Engineer: A tryptophan sits in a loop at the far end of this target, a restriction endonuclease type IV Mrr domain-containing protein from Halobacteriales. We start with a 67-residue minibinder.

Target: MGALDSSEILSILRELPPRHFEQFIADVWQERQHWHTEVMDKGRDRGLDVIGEPPEGGLKTAVQCKRYAAGNKITSDRVQQYAALRQQWEDVKGVTVVTTSSFTRDARELADNLDVKCINSDDLVHIVCRYDAQEILKWYASGKPENW

Starting binder: SNPAFERVRERAFELFRRWRRGEGASPADLLAMRAELQRFLAEHPGLSKRNRRFAKKWIARLEYFAQ

Structure prediction before any mutation:
Amino acid sequence: MGALDSSEILSILRELPPRHFEQFIADVWQERQHWHTEVMDKGRDRGLDVIGEPPEGGLKTAVQCKRYAAGNKITSDRVQQYAALRQQWEDVKGVTVVTTSSFTRDARELADNLDVKCINSDDLVHIVCRYDAQEILKWYASGKPENW
Amino acid sequence: SNPAFERVRERAFELFRRWRRGEGASPADLLAMRAELQRFLAEHPGLSKRNRRFAKKWIARLEYFAQ
């Protein structure tokens, strides 16, 4: 199988089971940021999907994973809720939101004010390509991985 | 909190990165790393649930790509 184009990557991402989508994002962020990443157990998550931490310890970052259809844009209300994770989790200082969709203009403005990083579908596709993550994506799409 | 396991994790990451990039890793190297993870699980029954989950995921991944 040759390299996937951008449309194929995005289609596969949107079709992943929700747990696999979170696992995939955690894997890619581990490579991208040199973090140790963890997908939260369903019973302990309190709205937190993925947490990343530098290997030497330090400030943790919540990475929210929103596998949405293109028309389901992230709104400012949701950004406010994501920013509040800093209040709910003592060690969380960074907040990033990753989606297979996009952000409304108001959401982006609020995110800038609240220091919430926004990764939309185009950004995500570029990240997958830059970090050689297509084979990892195919693995999750194969149905072979369990829901770890 | 488990320094020995952290070293195993780091080796797995580096090996698989080299493999994805075509930088001197082979299917045999993937299987050797898989065997190291299997041994670690067997020798450390008290390993945390999170670390056991990591190891099981990577065993499955390395097996898949070594085929």

How do they meet?

Analyst: Binder helix 3 lies against that tryptophan, Trp148, and the target's Trp139, while helix 1 reaches target His36, Glu31 and Asp132. All structures and outcomes here are computed predictions, unconfirmed by measurement.

Engineer: The first trial changes the binder with E6I, R9A, R61G and F65L. How does it fare?

Analyst: It scores far below the start, with no reliable pose. Glu6 and Arg9 originally meet target His36, Arg61 pairs with target Asp27, and Phe65 covers target Trp139. Both helices change, so the cause is unresolved.

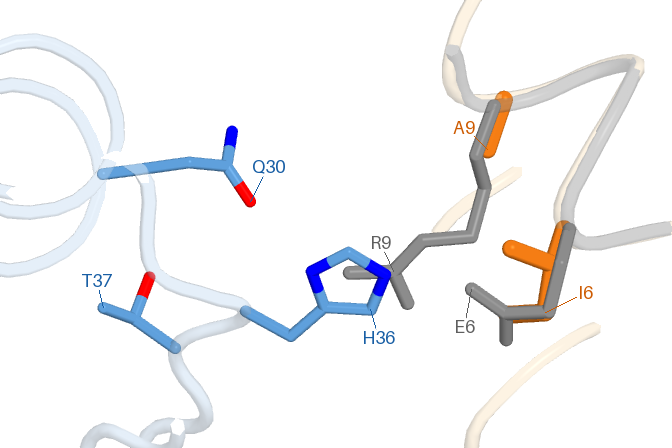
R9A and E6I overlaid on the earlier pose near target Gln30 and His36, with old side chains gray, new ones orange and target residues blue. Dashes in these pictures mark polar contacts in a single prediction; the description keeps to bonds found in a majority of the models.

Engineer: What about R20M, K56V, A60Y and F65H?

Analyst: This also scores far below the start, its placement uncertain. Methionine cannot replace Arg20's salt bridge to target Glu31, and tyrosine may crowd target Trp148 where Ala60 fits.

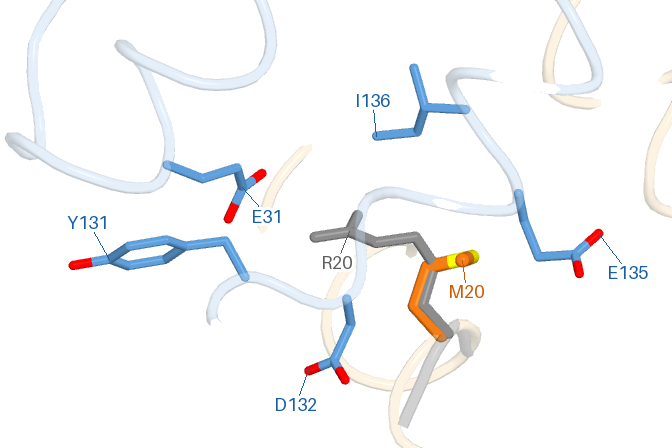
R20M overlaid near target Glu31, Asp132 and Ile136.

Engineer: And R20I, R21Y, R61K and F65Q?

Analyst: Far below the start, without a dependable pose. Lysine keeps position 61 positive, but the binder gives up arginines that pair with target Glu31 and Asp132, plausibly a costly loss.

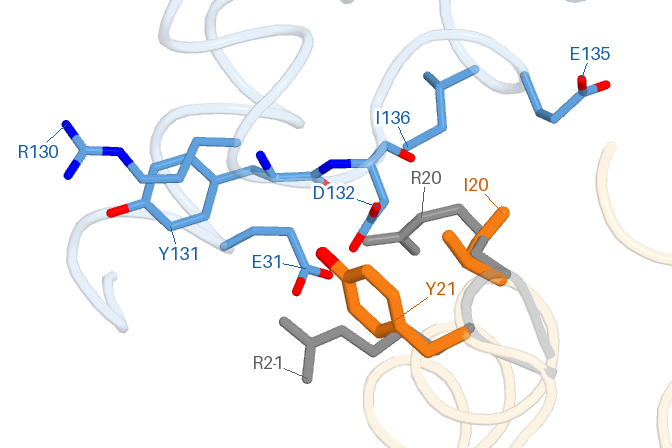
R20I and R21Y overlaid near target Glu31 and Asp132.

Engineer: Next come R50L, N51A, K57Y and F65R.

Analyst: They score far below the start and leave the docking unclear. Arg50 bridges to target Glu38, and Lys57 to target Asp27. Neither leucine nor tyrosine supplies that charge.

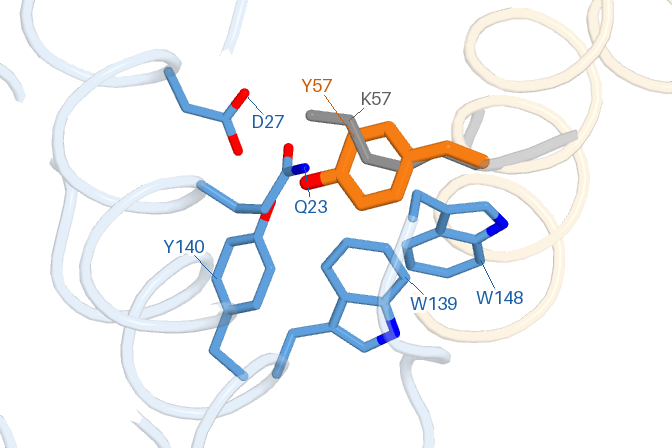
K57Y overlaid near target Asp27, Trp139 and Trp148.

Engineer: How about R17I, K56R, K57T and F65M?

Analyst: The variant scores far below the start, with no trustworthy arrangement. Isoleucine drops Arg17's pairing with target Glu31, and threonine is probably too short to lie along both target tryptophans as Lys57 does.

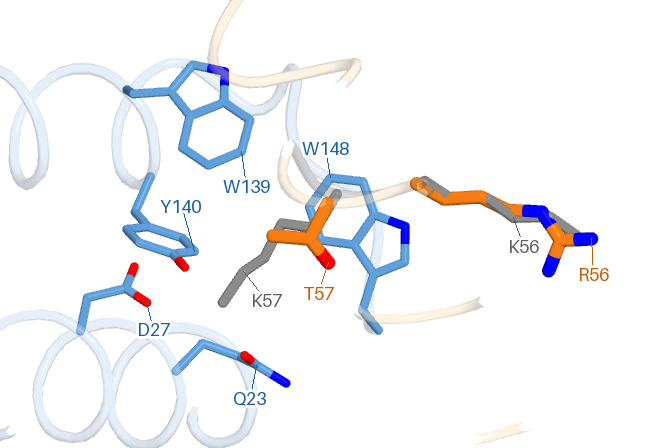
K57T and K56R overlaid near target Asp27 and Trp148.

Engineer: What does N51D do?

Analyst: It scores above the start and becomes the running best. Neither side chain makes steady target contact from this helix 3 position. Binder Lys49 gains a salt bridge to target Asp41, while binder Arg53 leaves target Trp148. The effect seems indirect, perhaps from aspartate steadying the helix's beginning.

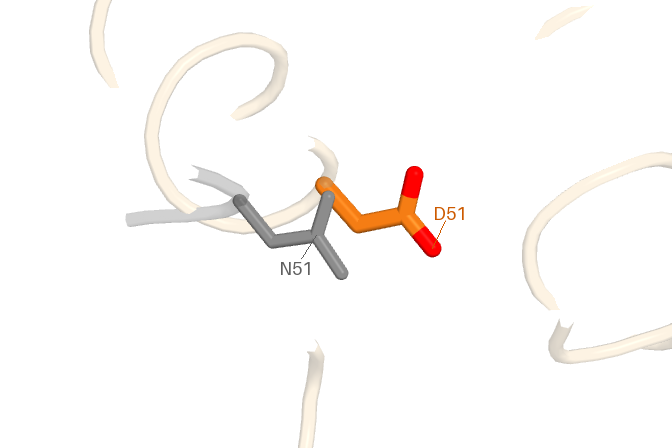
N51D, with no target residue close enough to draw.

Engineer: On that background, R50A, K57F, Y64R and F65L?

Analyst: Far below the running best, and no pose is convincing. Arg50, now paired with target Glu53, and Lys57 both lose their charge, while two rings that cover target Trp139 disappear.

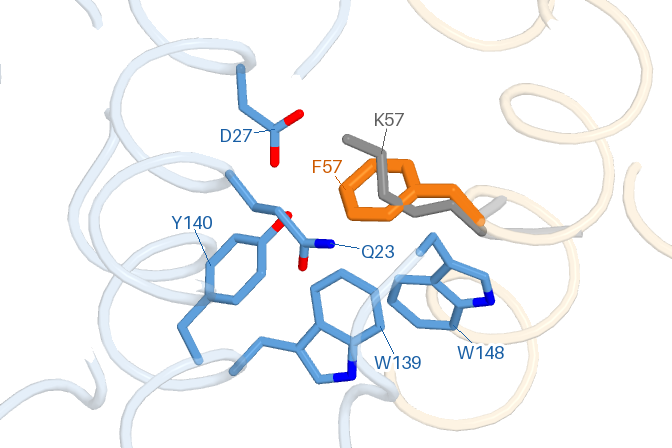
K57F overlaid near target Asp27, Trp139 and Trp148.

Engineer: Then F16H, R20E, R50G and R61L?

Analyst: These score far below the running best, with the complex unresolved. Glutamate at 20 likely repels target Glu31, arginine's former partner, and histidine is more polar than Phe16 against target Ile136.

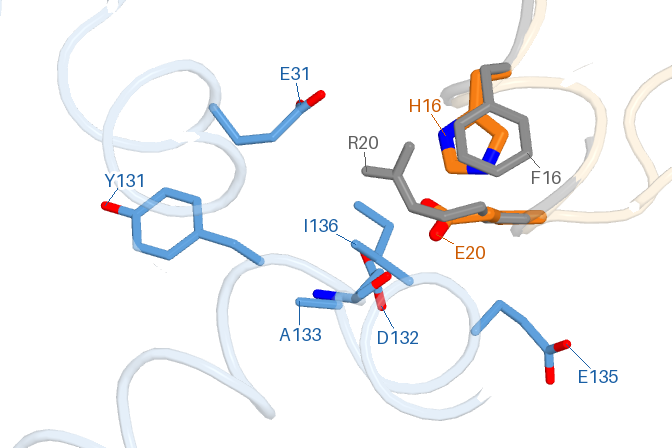
R20E and F16H overlaid near target Glu31 and Ile136.

Engineer: What happens with R9D and K57F?

Analyst: The pair scores far below the running best and lacks a reliable pose. Arg9 hydrogen-bonds to target Gln30 and His36, probably beyond aspartate's reach. Phenylalanine could pack against tryptophans but cannot form Lys57's bridge to target Asp27. Either change could be responsible.

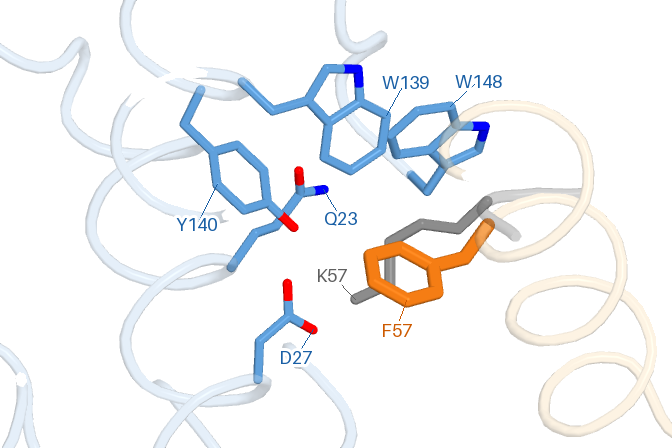
K57F overlaid near target Asp27, Tyr140 and Trp148.

Engineer: And R9H, F16H, R53L and K56Y?

Analyst: Again far below the running best, with uncertain docking. Histidine shortens Arg9's reach toward target Gln30, and leucine cannot keep Arg53's bridges to target Glu38 and Asp41.

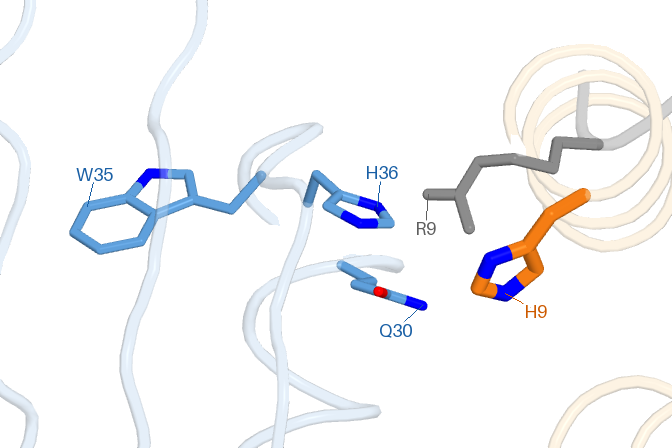
R9H near target Gln30, Trp35 and His36.

Engineer: How do F13S, R20Y, R21H and Y64K compare?

Analyst: They score far below the running best, giving no credible pose. Serine offers little of Phe13's packing against target Gln30, and the arginines facing target Glu31 and Asp132 are gone.

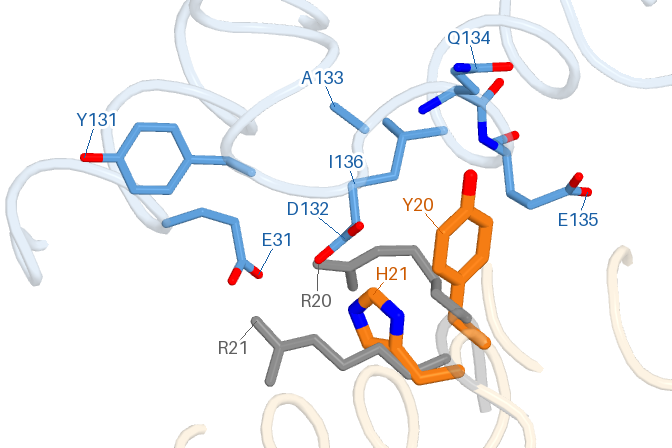
R20Y and R21H overlaid near target Glu31 and Asp132.

Engineer: What about K57R with R61E?

Analyst: That scores far below the running best, its placement in doubt. Both original residues pair with target Asp27. Position 57 stays positive, so the charge reversal at 61 is the likelier culprit, though it is not isolated.

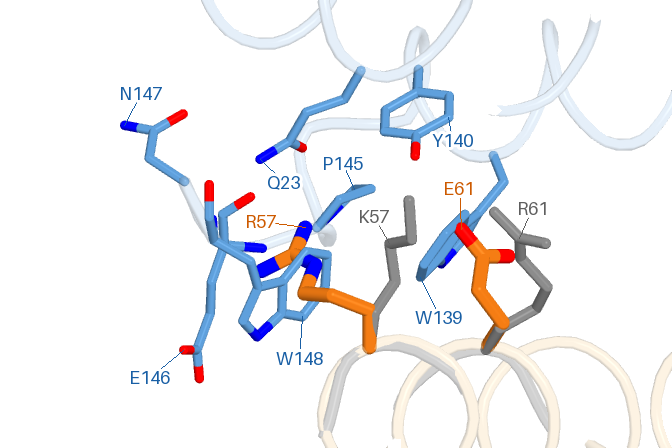
K57R and R61E overlaid near target Trp139 and Trp148.

Engineer: And F13R with F65L?

Analyst: Far below the running best, without a settled pose. Phe13 rests on target Gln30, and Phe65 on target Glu135 and Trp139. Losing either flat packing surface may matter.

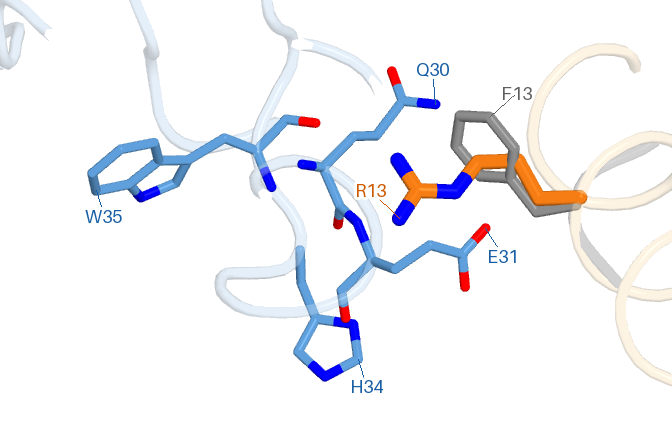
F13R overlaid near target Gln30, Glu31 and His34.

Engineer: Next, W58Y and Y64F?

Analyst: Together they score above the running best and are carried forward. Tyr58 hydrogen-bonds to target Glu31, where Trp58 has no steady contact. Phe64 keeps the packing on target Trp139 and Lys144 and adds target Ser142, suggesting the ring matters more than the hydroxyl. Binder Arg9 and Glu10 gain bonds to target His34, while binder Arg17 and Lys49 lose their salt bridges. Neither change can take sole credit.

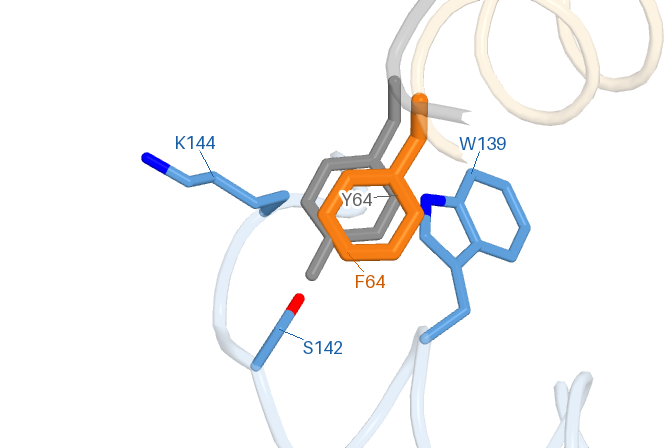
Y64F near target Trp139, Ser142 and Lys144.

Engineer: From there, F54A, K57E, A60F and R61Q?

Analyst: The result scores far below the running best, with no dependable pose. Target Asp27 loses both positive partners and would face a glutamate. Alanine also removes Phe54's cover of target Gln30.

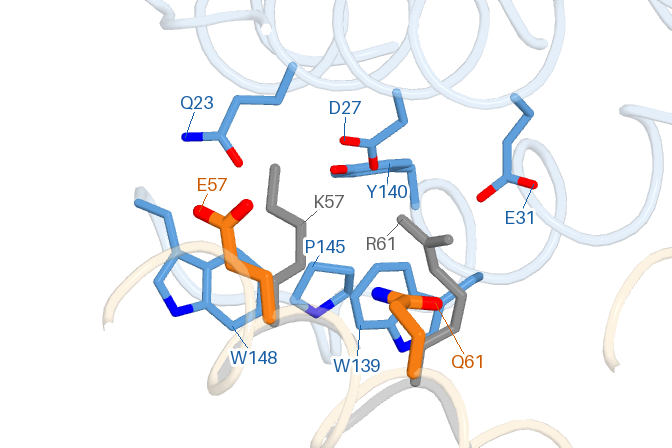
K57E and R61Q overlaid near target Asp27, Glu31 and Trp139.

Engineer: What does R17Q do?

Analyst: It scores far below the running best. Yet Gln17 hydrogen-bonds to target Glu31, where Arg17 currently has no steady contact, and binder Lys49 regains target Asp41. The binder's contacts with target His34 vanish, but this hardly explains so large a drop. Arginine's charge may help near the acidic surface even without a fixed partner.

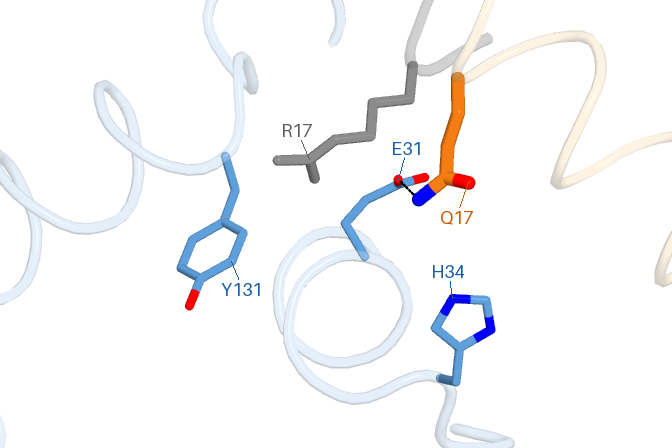
R17Q near target Glu31, His34 and Tyr131.

Engineer: How about R21P, R53Y, A60V and F65G?

Analyst: Far below the running best, and the docking is unclear. Proline removes Arg21's bridge to target Asp132 and may distort helix 1. Arg53 and Ala60, both against target Trp148, are replaced, and glycine leaves no side chain for target Trp139.

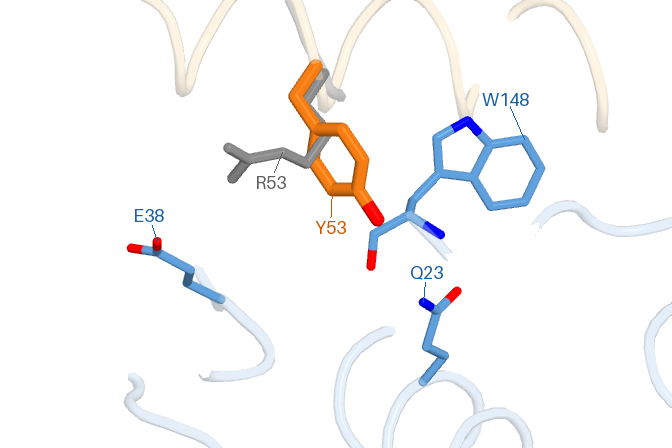
R53Y overlaid near target Gln23, Glu38 and Trp148.

Engineer: And F5Y, F13M, R34S and A55V?

Analyst: This set scores above the running best and is kept. Met13 retains only target Gln30 from Phe13's wider packing, and Tyr5 newly grazes target His36. Binder positions 34 and 55 make no steady target contact before or after. Binder Arg17 recovers its bridge to target Glu31, and binder Arg50 packs against target Glu38. The target His34 contacts go here too, so they appear dispensable. No single change is isolated.

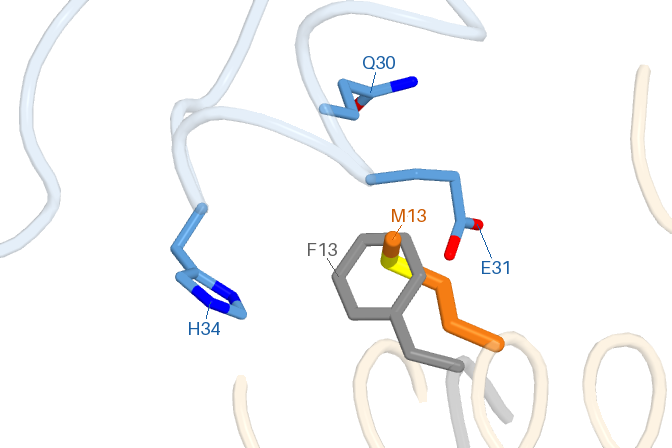
F13M near target Gln30, Glu31 and His34.

Engineer: Which design comes out best overall?

Analyst: That one, carrying F5Y, F13M, R34S, N51D, A55V, W58Y and Y64F. It scores far above the start, with a confidently predicted interface.

Final binder: SNPAYERVRERAMELFRRWRRGEGASPADLLAMSAELQRFLAEHPGLSKRDRRFVKKYIARLEFFAQ

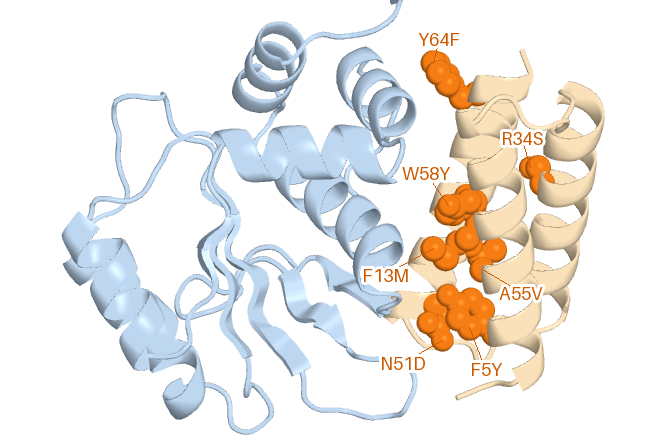
The final complex, with the target pale blue, the binder pale orange and side chains that differ from the start as orange spheres.

Engineer: What does this target want from a binder?

Analyst: The predictions favor positive side chains facing its acids: binder Arg17 and Arg20 at target Glu31, Arg21 at Asp132, Lys57 and Arg61 at Asp27, Lys49 and Arg53 at Asp41, and Arg50 at Glu53. Binder Glu6 and Arg9 provide hydrogen bonds around target His36 and Gln30.

They also favor nonpolar packing: binder Phe64 and Phe65 on target Trp139, small Ala60 against Trp148, Phe16 on Ile136, and Met13 and Phe54 on Gln30. Aspartate is preferred at binder position 51, away from the interface.

The predictions argue against neutralizing or reversing those positive charges, or stripping the rings from target Trp139. Most of that evidence comes from combined changes, so individual requirements remain inferences. Only Arg17 is isolated among those charges, and glutamine is a poor substitute there.